# Side-chain changes in an antibody Fv against VPS28-1

The target was vacuolar protein sorting-associated protein 28 homolog 1 (VPS28-1) from Arabidopsis thaliana.

Target sequence: MEVKLWNDKREREMYENFAELYAIIKATEKLEKAYIRDLISPSEYETECQKLIVHFKTLSASLKDMVPNIERFAETYKMDCSAAVYRLVTSGVPATVEHRAAASASTSSSASVVAECVQNFITSMDSLKLNMVAVDQVYPLLSDLSASLNKLSILPPDFEGKIKMKEWLLRLSKMGASDELTEQQARQLHFDLESSYNSFMAALPNAGN

Starting Fv: VH: QVQLVQSGAEVKKPGASVKVSCKASGYTFRRYGINWVRQAPGQGLEWMGWISALTGYTDYAQKVQGRVTMTADTSTSTAYMDLRSLRSDDTAVYYCARDRWFLPWYGMDVWGQGTTVTVSS VL: DIVMTQTPLSLSVTPGQPASISCKSSQSLLHSDGKTYLYWYLQKPGQPPQLLIYEVSNRFSGVPDRFSGSGSGTDFTLKISRVEAEDVGIYYCMQSTKLPLTFGQGTKVEIK

Structure prediction before any mutation:
């Protein structure tokens, strides 16, 4: 007879995930404070902040039934983490990325579309760093990115990112859902995402001198 | 069926302590928080504090801060409220009440039957 | 602390007639998440409180449709369209927008 360990395992995972959620919010608050106080370079900040945002999104999705409201969670535990809550829940992107997107909005009617594009780029790149290489994991990310790029009218129709993401979506559509990208394909996709992201940021208005 | 059953009535003298128990059944105890609410004779409801059965984290009303300790024993599915240095104005019915959800913001859907604590000389 | 003020404190109602209870808060109960954490409880004689209305206007399971809640910001109302004998008791509003949880003083509803 099979032993029913699932309830005990789920309860253990619940405690661990709750503790990890608390830790991510605290770590993000410390990182935001360090950035504001010039204790960390913008490049180091952006990399670490992206990691925290990706981990937060994965964890909050798994805890949605228990913690549907992160702001209320932080209030209940008296975390005093308003910068972290803004970053993780309201903004969804590092401050450095948010500043670049805000600068571009002066020539665009929709700062939210620019922010959506940035979020989708970063989520796709970080998912690959976390070794999420199955077609059913990658295809939705690239589909969301492609859709957000198409909403942004300041990008030309032949923008590199639109072309490259369309080509990748075509490749993935010919694969099985549980098939995985090879190491070479994952490395190439990561490079294509980085190249497209850099081109995207350069194409935004007010990209300052 | 979801149920909270409290310990019996207590008569205490000023300066003593009381510990009220709240035994939970019919649900996963550690998934919900427990509030303690009291009601003095002929008076309204007064929130005393909250405990997470999951983490043991507590938040106490300022009026009773320093005199109250709330605990939860997950092995017996029992919450406790220990009120020390009793005064005559602590005479009340003490209720435990379960959160509707994991945290205290969604209201209290299941209440214990109440425990009468009388403090008199 | 958010102060909750109920009016009237006592209500004597002929069976079958409507009743209305007001609850006012010392500050807005609208949370930054867009929700308003306002609740109504009924304490029948000799019983613990029971939840009637959650989040301003939603009836809790098993609560008759003659009970309705409304309001926003700082002003809230509980209405009973036709008061019945089983509705006798003390009605409390409560907020959970900010800790500590706070209750109104209660409104005693009696049958004439």
């Amino acid at each position: 007879m099979e032993v029913k360990l699932w309830n005990d395992k789920r309860e253990r995972e619940m405690y661990e995930n709750f503790a990890e959620l608390y830790a991510i919010i605290k770590a993000t608050e410390k990182l935001e404070k360090a950035y504001i106080r010039d204790l960390i370079s913008p490049s180091e900040y952006e990399t670490e902040c992206q990691k925290l945002i990706v981990h937060f999104k994965t964890l909050s999705a798994s805890l949605k039934d228990m913690v549907p409201n992160i702001e209320r969670f932080a209030e209940t535990y008296k975390m005093d983490c308003s910068a972290a809550v803004y970053r993780l829940v309201t903004s969804g992107v590092p401050a450095t990325v948010e500043h670049r997107a805000a600068a571009s909005a002066s020539t665009s009617s929709s700062a939210s579309v620019v922010a959506e594009c940035v979020q989708n780029f970063i989520t796709s790149m970080d998912s690959l760093k976390l070794n999420m290489v199955a077609v059913d994991q990658v295809y939705p990310l690239l589909s969301d990115l492609s859709a957000s790029l198409n909403k942004l009218s300041i990008l030309p129709p032949d923008f590199e990112g639109k072309i490259k993401m369309k080509e990748w979506l075509l490749r993935l559509s010919k694969m099985g859902a549980s098939d995985e990208l090879t190491e070479q394909q994952a490395r190439q996709l990561h490079f294509d995402l980085e190249s497209s992201y850099n081109s995207f940021m350069a194409a935004l208005p007010n990209a300052g001198n | 069926q979801v149920q909270l059953v409290q310990s019996g009535a207590e008569v205490k003298k000023p300066g003593a302590s009381v510990k009220v128990s709240c035994k939970a059944s019919g649900y996963t105890f550690r998934r919900y928080g427990i509030n303690w609410v009291r009601q003095a004779p002929g008076q309204g409801l007064e929130w005393m504090g909250w405990i997470s059965a999951l983490t043991g984290y507590t938040d106490y009303a300022q009026k009773v801060q320093g005199r109250v300790t709330m605990t939860a024993d997950t092995s017996t599915s029992t919450a406790y409220m220990d009120l020390r240095s009793l005064r005559s104005d602590d005479t009340a019915v003490y209720y435990c009440a379960r959160d509707r959800w994991f945290l205290p913001w969604y209201g209290m859907d299941v209440w214990g039957q109440g425990t009468t604590v009388t403090v008199s000389s | 602390d958010i102060v909750m003020t109920q009016t009237p404190l006592s209500l004597s109602v002929t069976p079958g007639q409507p009743a209305s209870i007001s609850c006012k808060s010392s500050q807005s109960l609208l949370h930054s998440d867009g929700k308003t954490y306002l609740y109504w409880y009924l304490q029948k004689p000799g019983q613990p409180p029971q939840l009637l209305i959650y989040e301003v206007s939603n009836r809790f399971s098993g609560v008759p449709d003659r009970f309705s809640g409304s309001g926003s910001g700082t002003d809230f109302t509980l209405k009973i369209s036709r008061v019945e004998a089983e509705d006798v008791g003390i009605y409390y509003c409560m907020q959970s927008t900010k800790l500590p949880l706070t209750f109104g003083q209660g409104t005693k509803v009696e049958i004439k």

The modelled site centred on a hydrophobic helical surface comprising target Met14, Tyr15, Phe18, Met66, Phe73 and Tyr77. It also included polar and charged residues such as Glu11, Asp65, Asn69, Arg72, Thr76 and Lys78.

The prefixes H: and L: mark the binder's heavy and light chains, unprefixed residues belong to the target, and numbering is sequential along each chain. All structures and the effects of all changes were computed rather than measured.

## Step 1: H:T55M

With H:T55M, the binder was predicted to grip the target about as well as the starting design. H:Thr55 had rested against Phe18 and hydrogen-bonded to Tyr77. Methionine gave up that bond and lay against Tyr22 and Tyr77 in a shifted pose. New salt bridges from H:Arg31 to Asp8 and Glu11 may have offset lost packing, including that of H:Leu54 on Phe18. The starting design remained the incumbent.

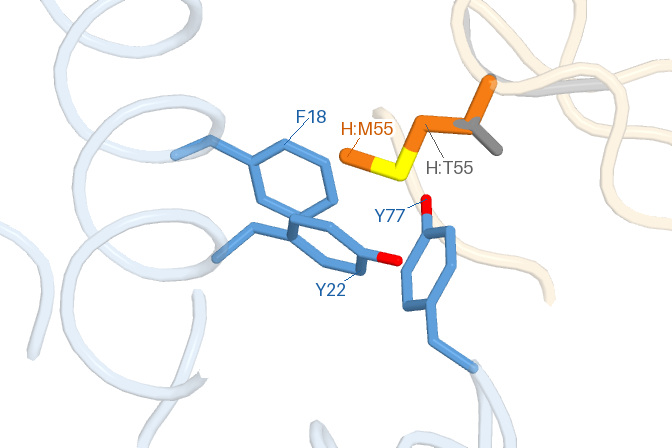
H:T55M near target Phe18, Tyr22 and Tyr77 (blue), with the old side chain gray, the new one orange and the old binder laid onto the new pose. Only one of the repeated predictions is pictured each time, with dashes for its possible hydrogen bonds; the discussion ignores those that don't recur across predictions.

## Step 2: H:T55E

Computed against the incumbent, H:T55E came out positive for binding. Glutamate kept threonine's contact with Phe18 and its hydrogen bond to Tyr77, and added packing against Tyr15 and Tyr77, although H:Pro104 lost touch with Thr76. It probably suited the position by combining reach, which threonine lacked, with a good hydrogen-bond acceptor, which methionine lacked. The change was carried forward.

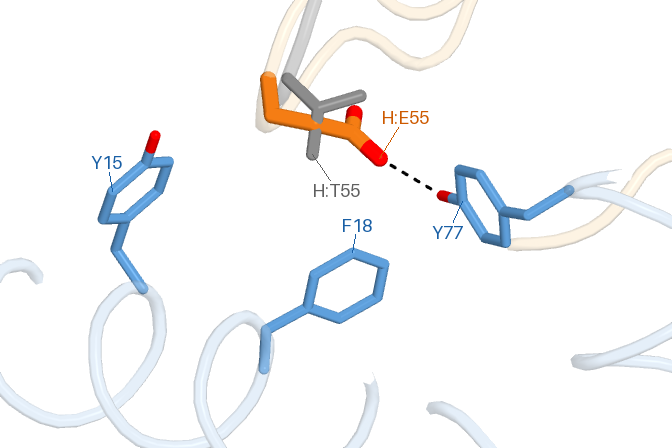
H:T55E with target Tyr15, Phe18 and Tyr77.

## Step 3: H:L54Q

H:L54Q was expected to lower affinity sharply. H:Leu54 had sat against the rings of Tyr15 and Phe18, whereas glutamine met Ala147 in a different binding pose. A polar amide was probably a poor substitute on that aromatic patch. Leucine was retained.

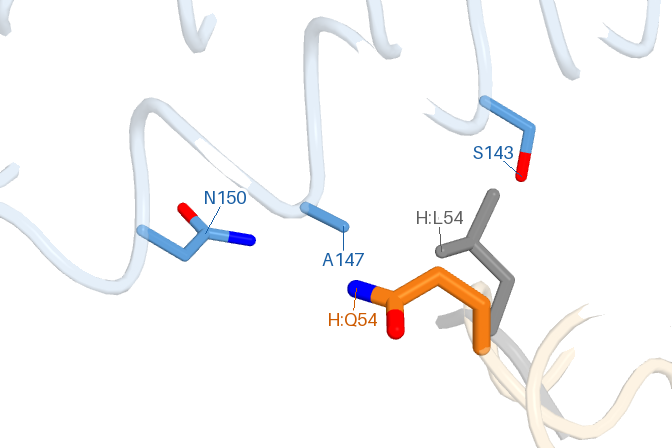
H:L54Q with target Ser143, Ala147 and Asn150, the old binder superimposed on the new pose.

## Step 4: H:R31Y

The modelled complex bearing H:R31Y was likely far looser than the incumbent's. H:Arg31 had leaned on Met14, but the tyrosine variant could not be placed reliably, so its contacts offered no explanation. A flexible, positive side chain may have fitted better than a rigid ring near acidic Glu11 and Asp65. The change was dropped.

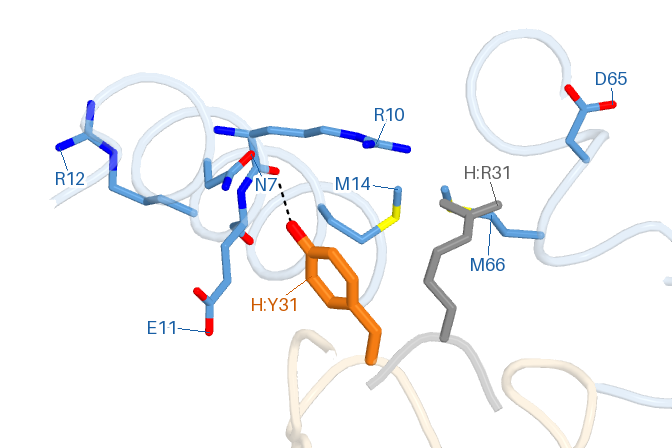
H:R31Y with target residues including Glu11, Met14, Asp65 and Met66.

## Step 5: H:F102W

Modelling suggested that H:F102W severely hindered recognition of the target. H:Phe102 had nestled against Phe18 and Met66, and with tryptophan no trustworthy arrangement emerged. Both residues are aromatic, so the larger indole may simply have exceeded the available space. The incumbent stood.

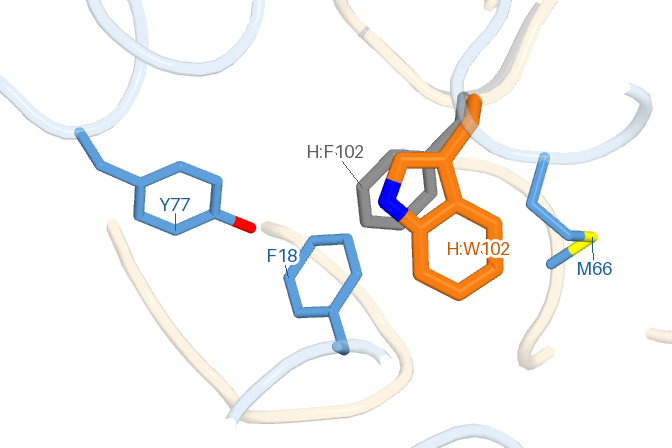
H:F102W with target Phe18, Met66 and Tyr77.

## Step 6: H:L54E

With H:L54E in place, the prediction was for much poorer binding. Leucine's packing on Tyr15 and Phe18 gave way to an uncertain pose. Burying a carboxylate against aromatic rings is costly, and together with the glutamine result this suggested a need for a nonpolar side chain. H:Leu54 stayed.

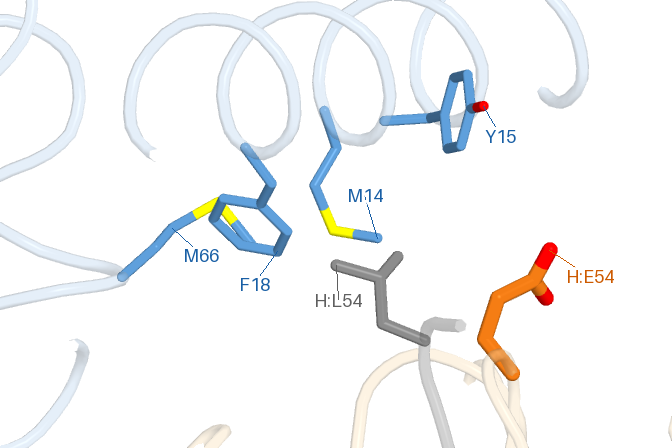
H:L54E with target Met14, Tyr15, Phe18 and Met66.

## Step 7: H:W101N

With H:W101N, the binder was predicted to grip the target better. In the incumbent, H:Trp101 had lain against Pro68. Asparagine instead hydrogen-bonded to the backbone of Asp65 and touched Met66. H:Arg31 gained the same partners, and H:Leu103 reached Tyr77. The small amide plausibly satisfied an exposed backbone group while letting its neighbours approach. This variant became the incumbent.

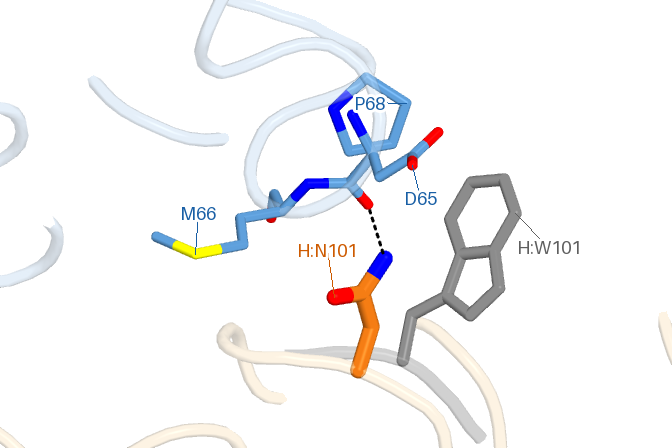
H:W101N with target Asp65, Met66 and Pro68.

## Step 8: L:T97W

The computed effect of L:T97W on binding was roughly flat. L:Thr97 had hydrogen-bonded to Arg72 through its own backbone, and tryptophan did likewise, which may explain why its bulk was tolerated. Elsewhere, the binder picked up contacts with Met1, Lys4 and Glu71, while H:Leu103 left Tyr77. The change was not kept.

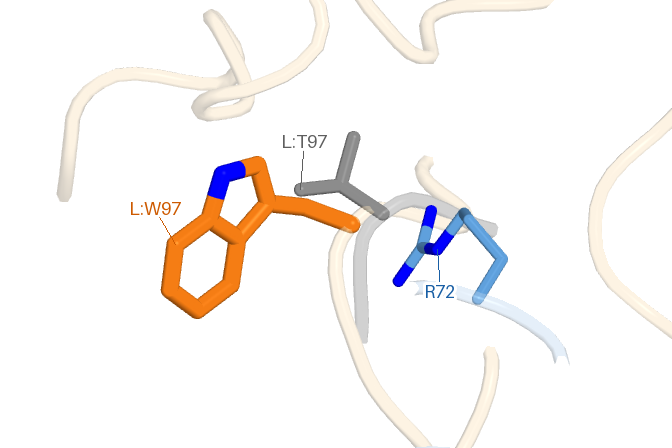
L:T97W with target Arg72.

## Step 9: L:T97K

L:T97K was expected to leave affinity essentially intact. The backbone bond to Arg72 persisted despite lysine's like charge. H:Phe102 replaced H:Leu103 against Tyr77, L:His31 gained packing on Glu71, and L:Asp33 lost its hydrogen bond to Asn69. These shifts apparently balanced, and the incumbent was unchanged.

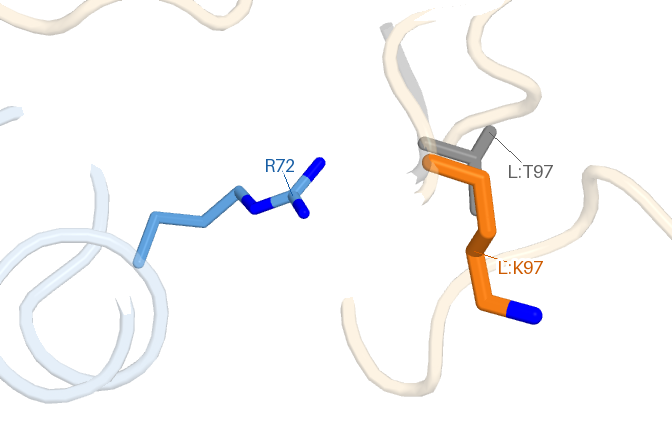
L:T97K with target Arg72.

## Step 10: L:D33H

The complex bearing L:D33H was predicted to be much looser. L:Asp33 had both touched and hydrogen-bonded to Asn69, while the histidine variant found no dependable placement. Losing the hydrogen bond was probably not the whole cause, since it had also vanished in step 9 without a net cost. The bulkier ring or the missing negative charge may have mattered more. Aspartate was retained.

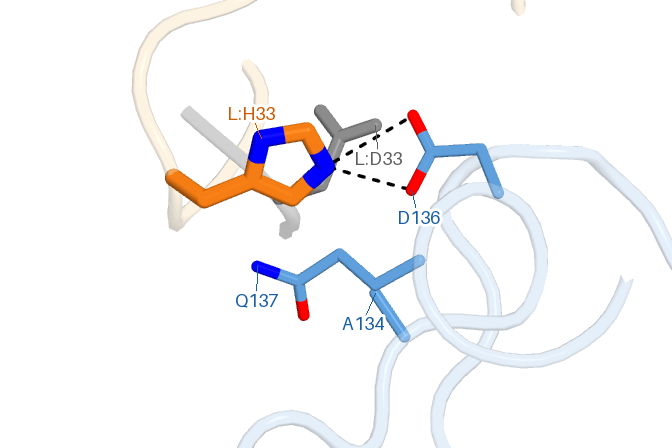
L:D33H with target Ala134, Asp136 and Gln137, the old binder superimposed on the new pose.

## Step 11: L:T97I

Modelling suggested that L:T97I enhanced recognition of the target. Isoleucine made the same backbone bond to Arg72 as threonine. L:His31 gained packing on Glu71 and L:Asp33 lost its bond to Asn69, but both had also happened with lysine, so the contacts did not explain the gain. A nonpolar, beta-branched residue may have supported the loop's shape. The change joined the incumbent.

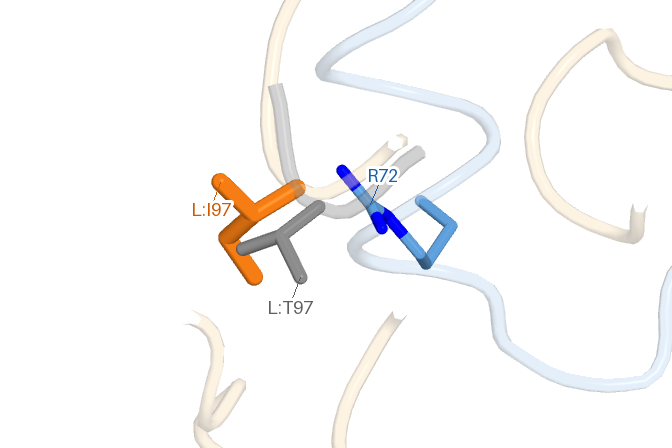
L:T97I with target Arg72.

## Step 12: H:Y57L

With H:Y57L in place, predicted binding was far weaker. H:Tyr57 had rested on Tyr77, and leucine still reached that residue as well as Thr76. Despite some new contacts elsewhere, H:Arg30 lost its salt bridge to Glu11, H:Glu55 left Tyr15, and H:Trp105 lost its bond to the Arg72 backbone. The flat ring may have held the Fv at an angle that served the wider interface. Tyrosine stayed.

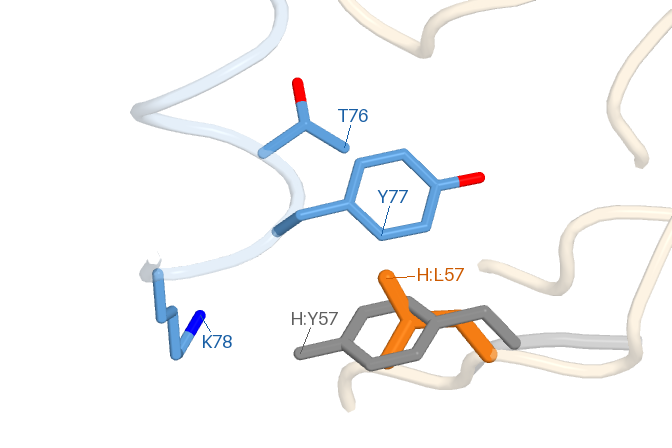
H:Y57L with target Thr76, Tyr77 and Lys78.

## Step 13: H:W105Q

With H:W105Q, the binder was predicted to grip the target slightly better. H:Trp105 had covered Arg72, Glu75 and Thr76, hydrogen-bonding to Thr76 and the Arg72 backbone. Glutamine kept only the packing on Arg72 and the bond to Thr76. Meanwhile, H:Arg30 reached Trp6 and the backbone of Leu5, and H:Arg31 met Met14, so the slimmer residue perhaps let the Fv settle a little differently. The change was carried forward.

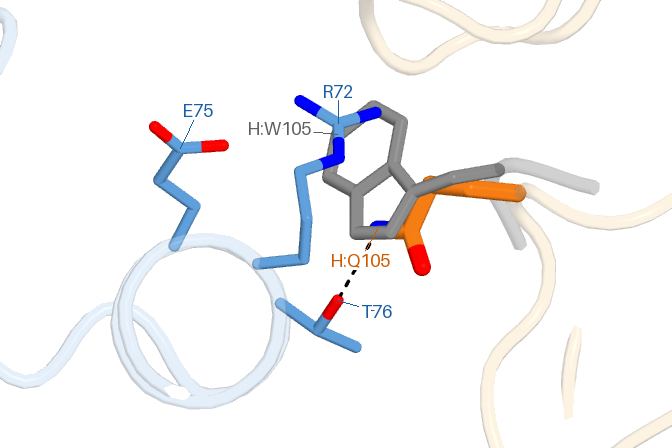
H:W105Q with target Arg72, Glu75 and Thr76.

## Step 14: H:R31F

Computed against the incumbent, H:R31F was strongly negative for binding. H:Arg31 had lain along Met14 and Met66 and hydrogen-bonded to the Asp65 backbone. Phenylalanine touched Glu11 and Met14 but could not supply that bond, and neighbouring H:Arg30 lost contacts with Leu5, Trp6 and Glu11. As with tyrosine, a ring seemed unable to replace arginine's charge and flexibility. The change was dropped.

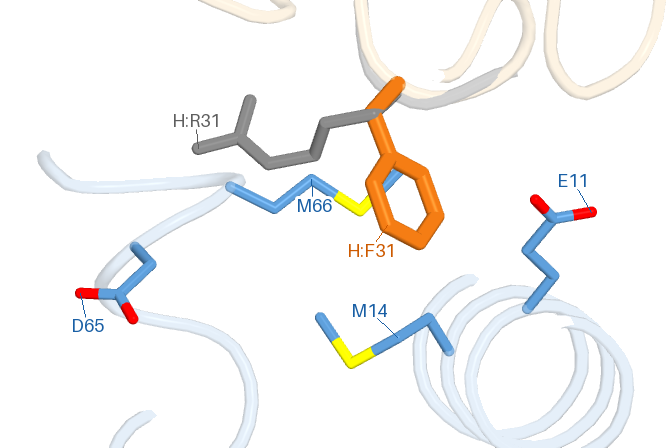
H:R31F with target Glu11, Met14, Asp65 and Met66.

## The resulting design

The highest-ranked variant carried H:T55E + H:W101N + H:W105Q + L:T97I and was predicted to bind far better than the start, with a confidently modelled interface.

Final Fv: VH: QVQLVQSGAEVKKPGASVKVSCKASGYTFRRYGINWVRQAPGQGLEWMGWISALEGYTDYAQKVQGRVTMTADTSTSTAYMDLRSLRSDDTAVYYCARDRNFLPQYGMDVWGQGTTVTVSS VL: DIVMTQTPLSLSVTPGQPASISCKSSQSLLHSDGKTYLYWYLQKPGQPPQLLIYEVSNRFSGVPDRFSGSGSGTDFTLKISRVEAEDVGIYYCMQSIKLPLTFGQGTKVEIK

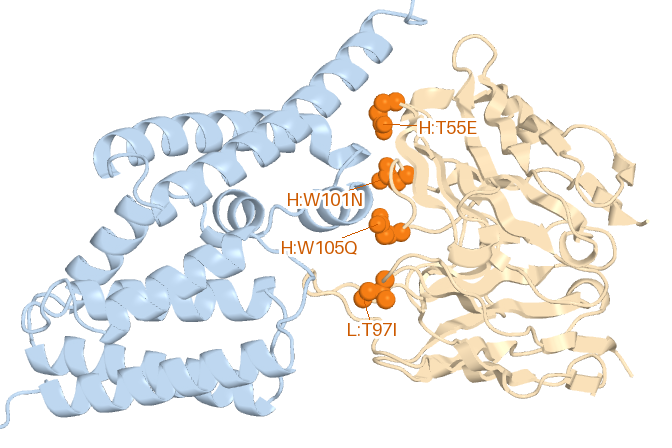
The whole final complex, with the target pale blue, the binder pale orange and the side chains that differ from the start as orange spheres.

## What the predictions favored

On the hydrophobic surface, the predictions favored leucine at H:54 against Tyr15 and Phe18, phenylalanine at H:102 against Phe18 and Met66, and tyrosine at H:57 against Tyr77. Around these they preferred hydrogen-bonding side chains: glutamate at H:55 for Tyr77, arginine at H:31 and asparagine at H:101 for the Asp65 backbone, and, by a slight margin, glutamine at H:105 for Thr76. Salt bridges from H:Arg30 to Glu11 and from H:Asp59 to Lys78 were present, though neither position was varied.

In the light chain, the predictions favored aspartate at L:33 beside Asn69. L:97 met Arg72 through its backbone and tolerated varied side chains, with isoleucine ranking highest.

The changes to avoid, on these predictions, were polar or charged residues at H:54, aromatic rings at H:31, a larger ring at H:102, leucine at H:57 and histidine at L:33.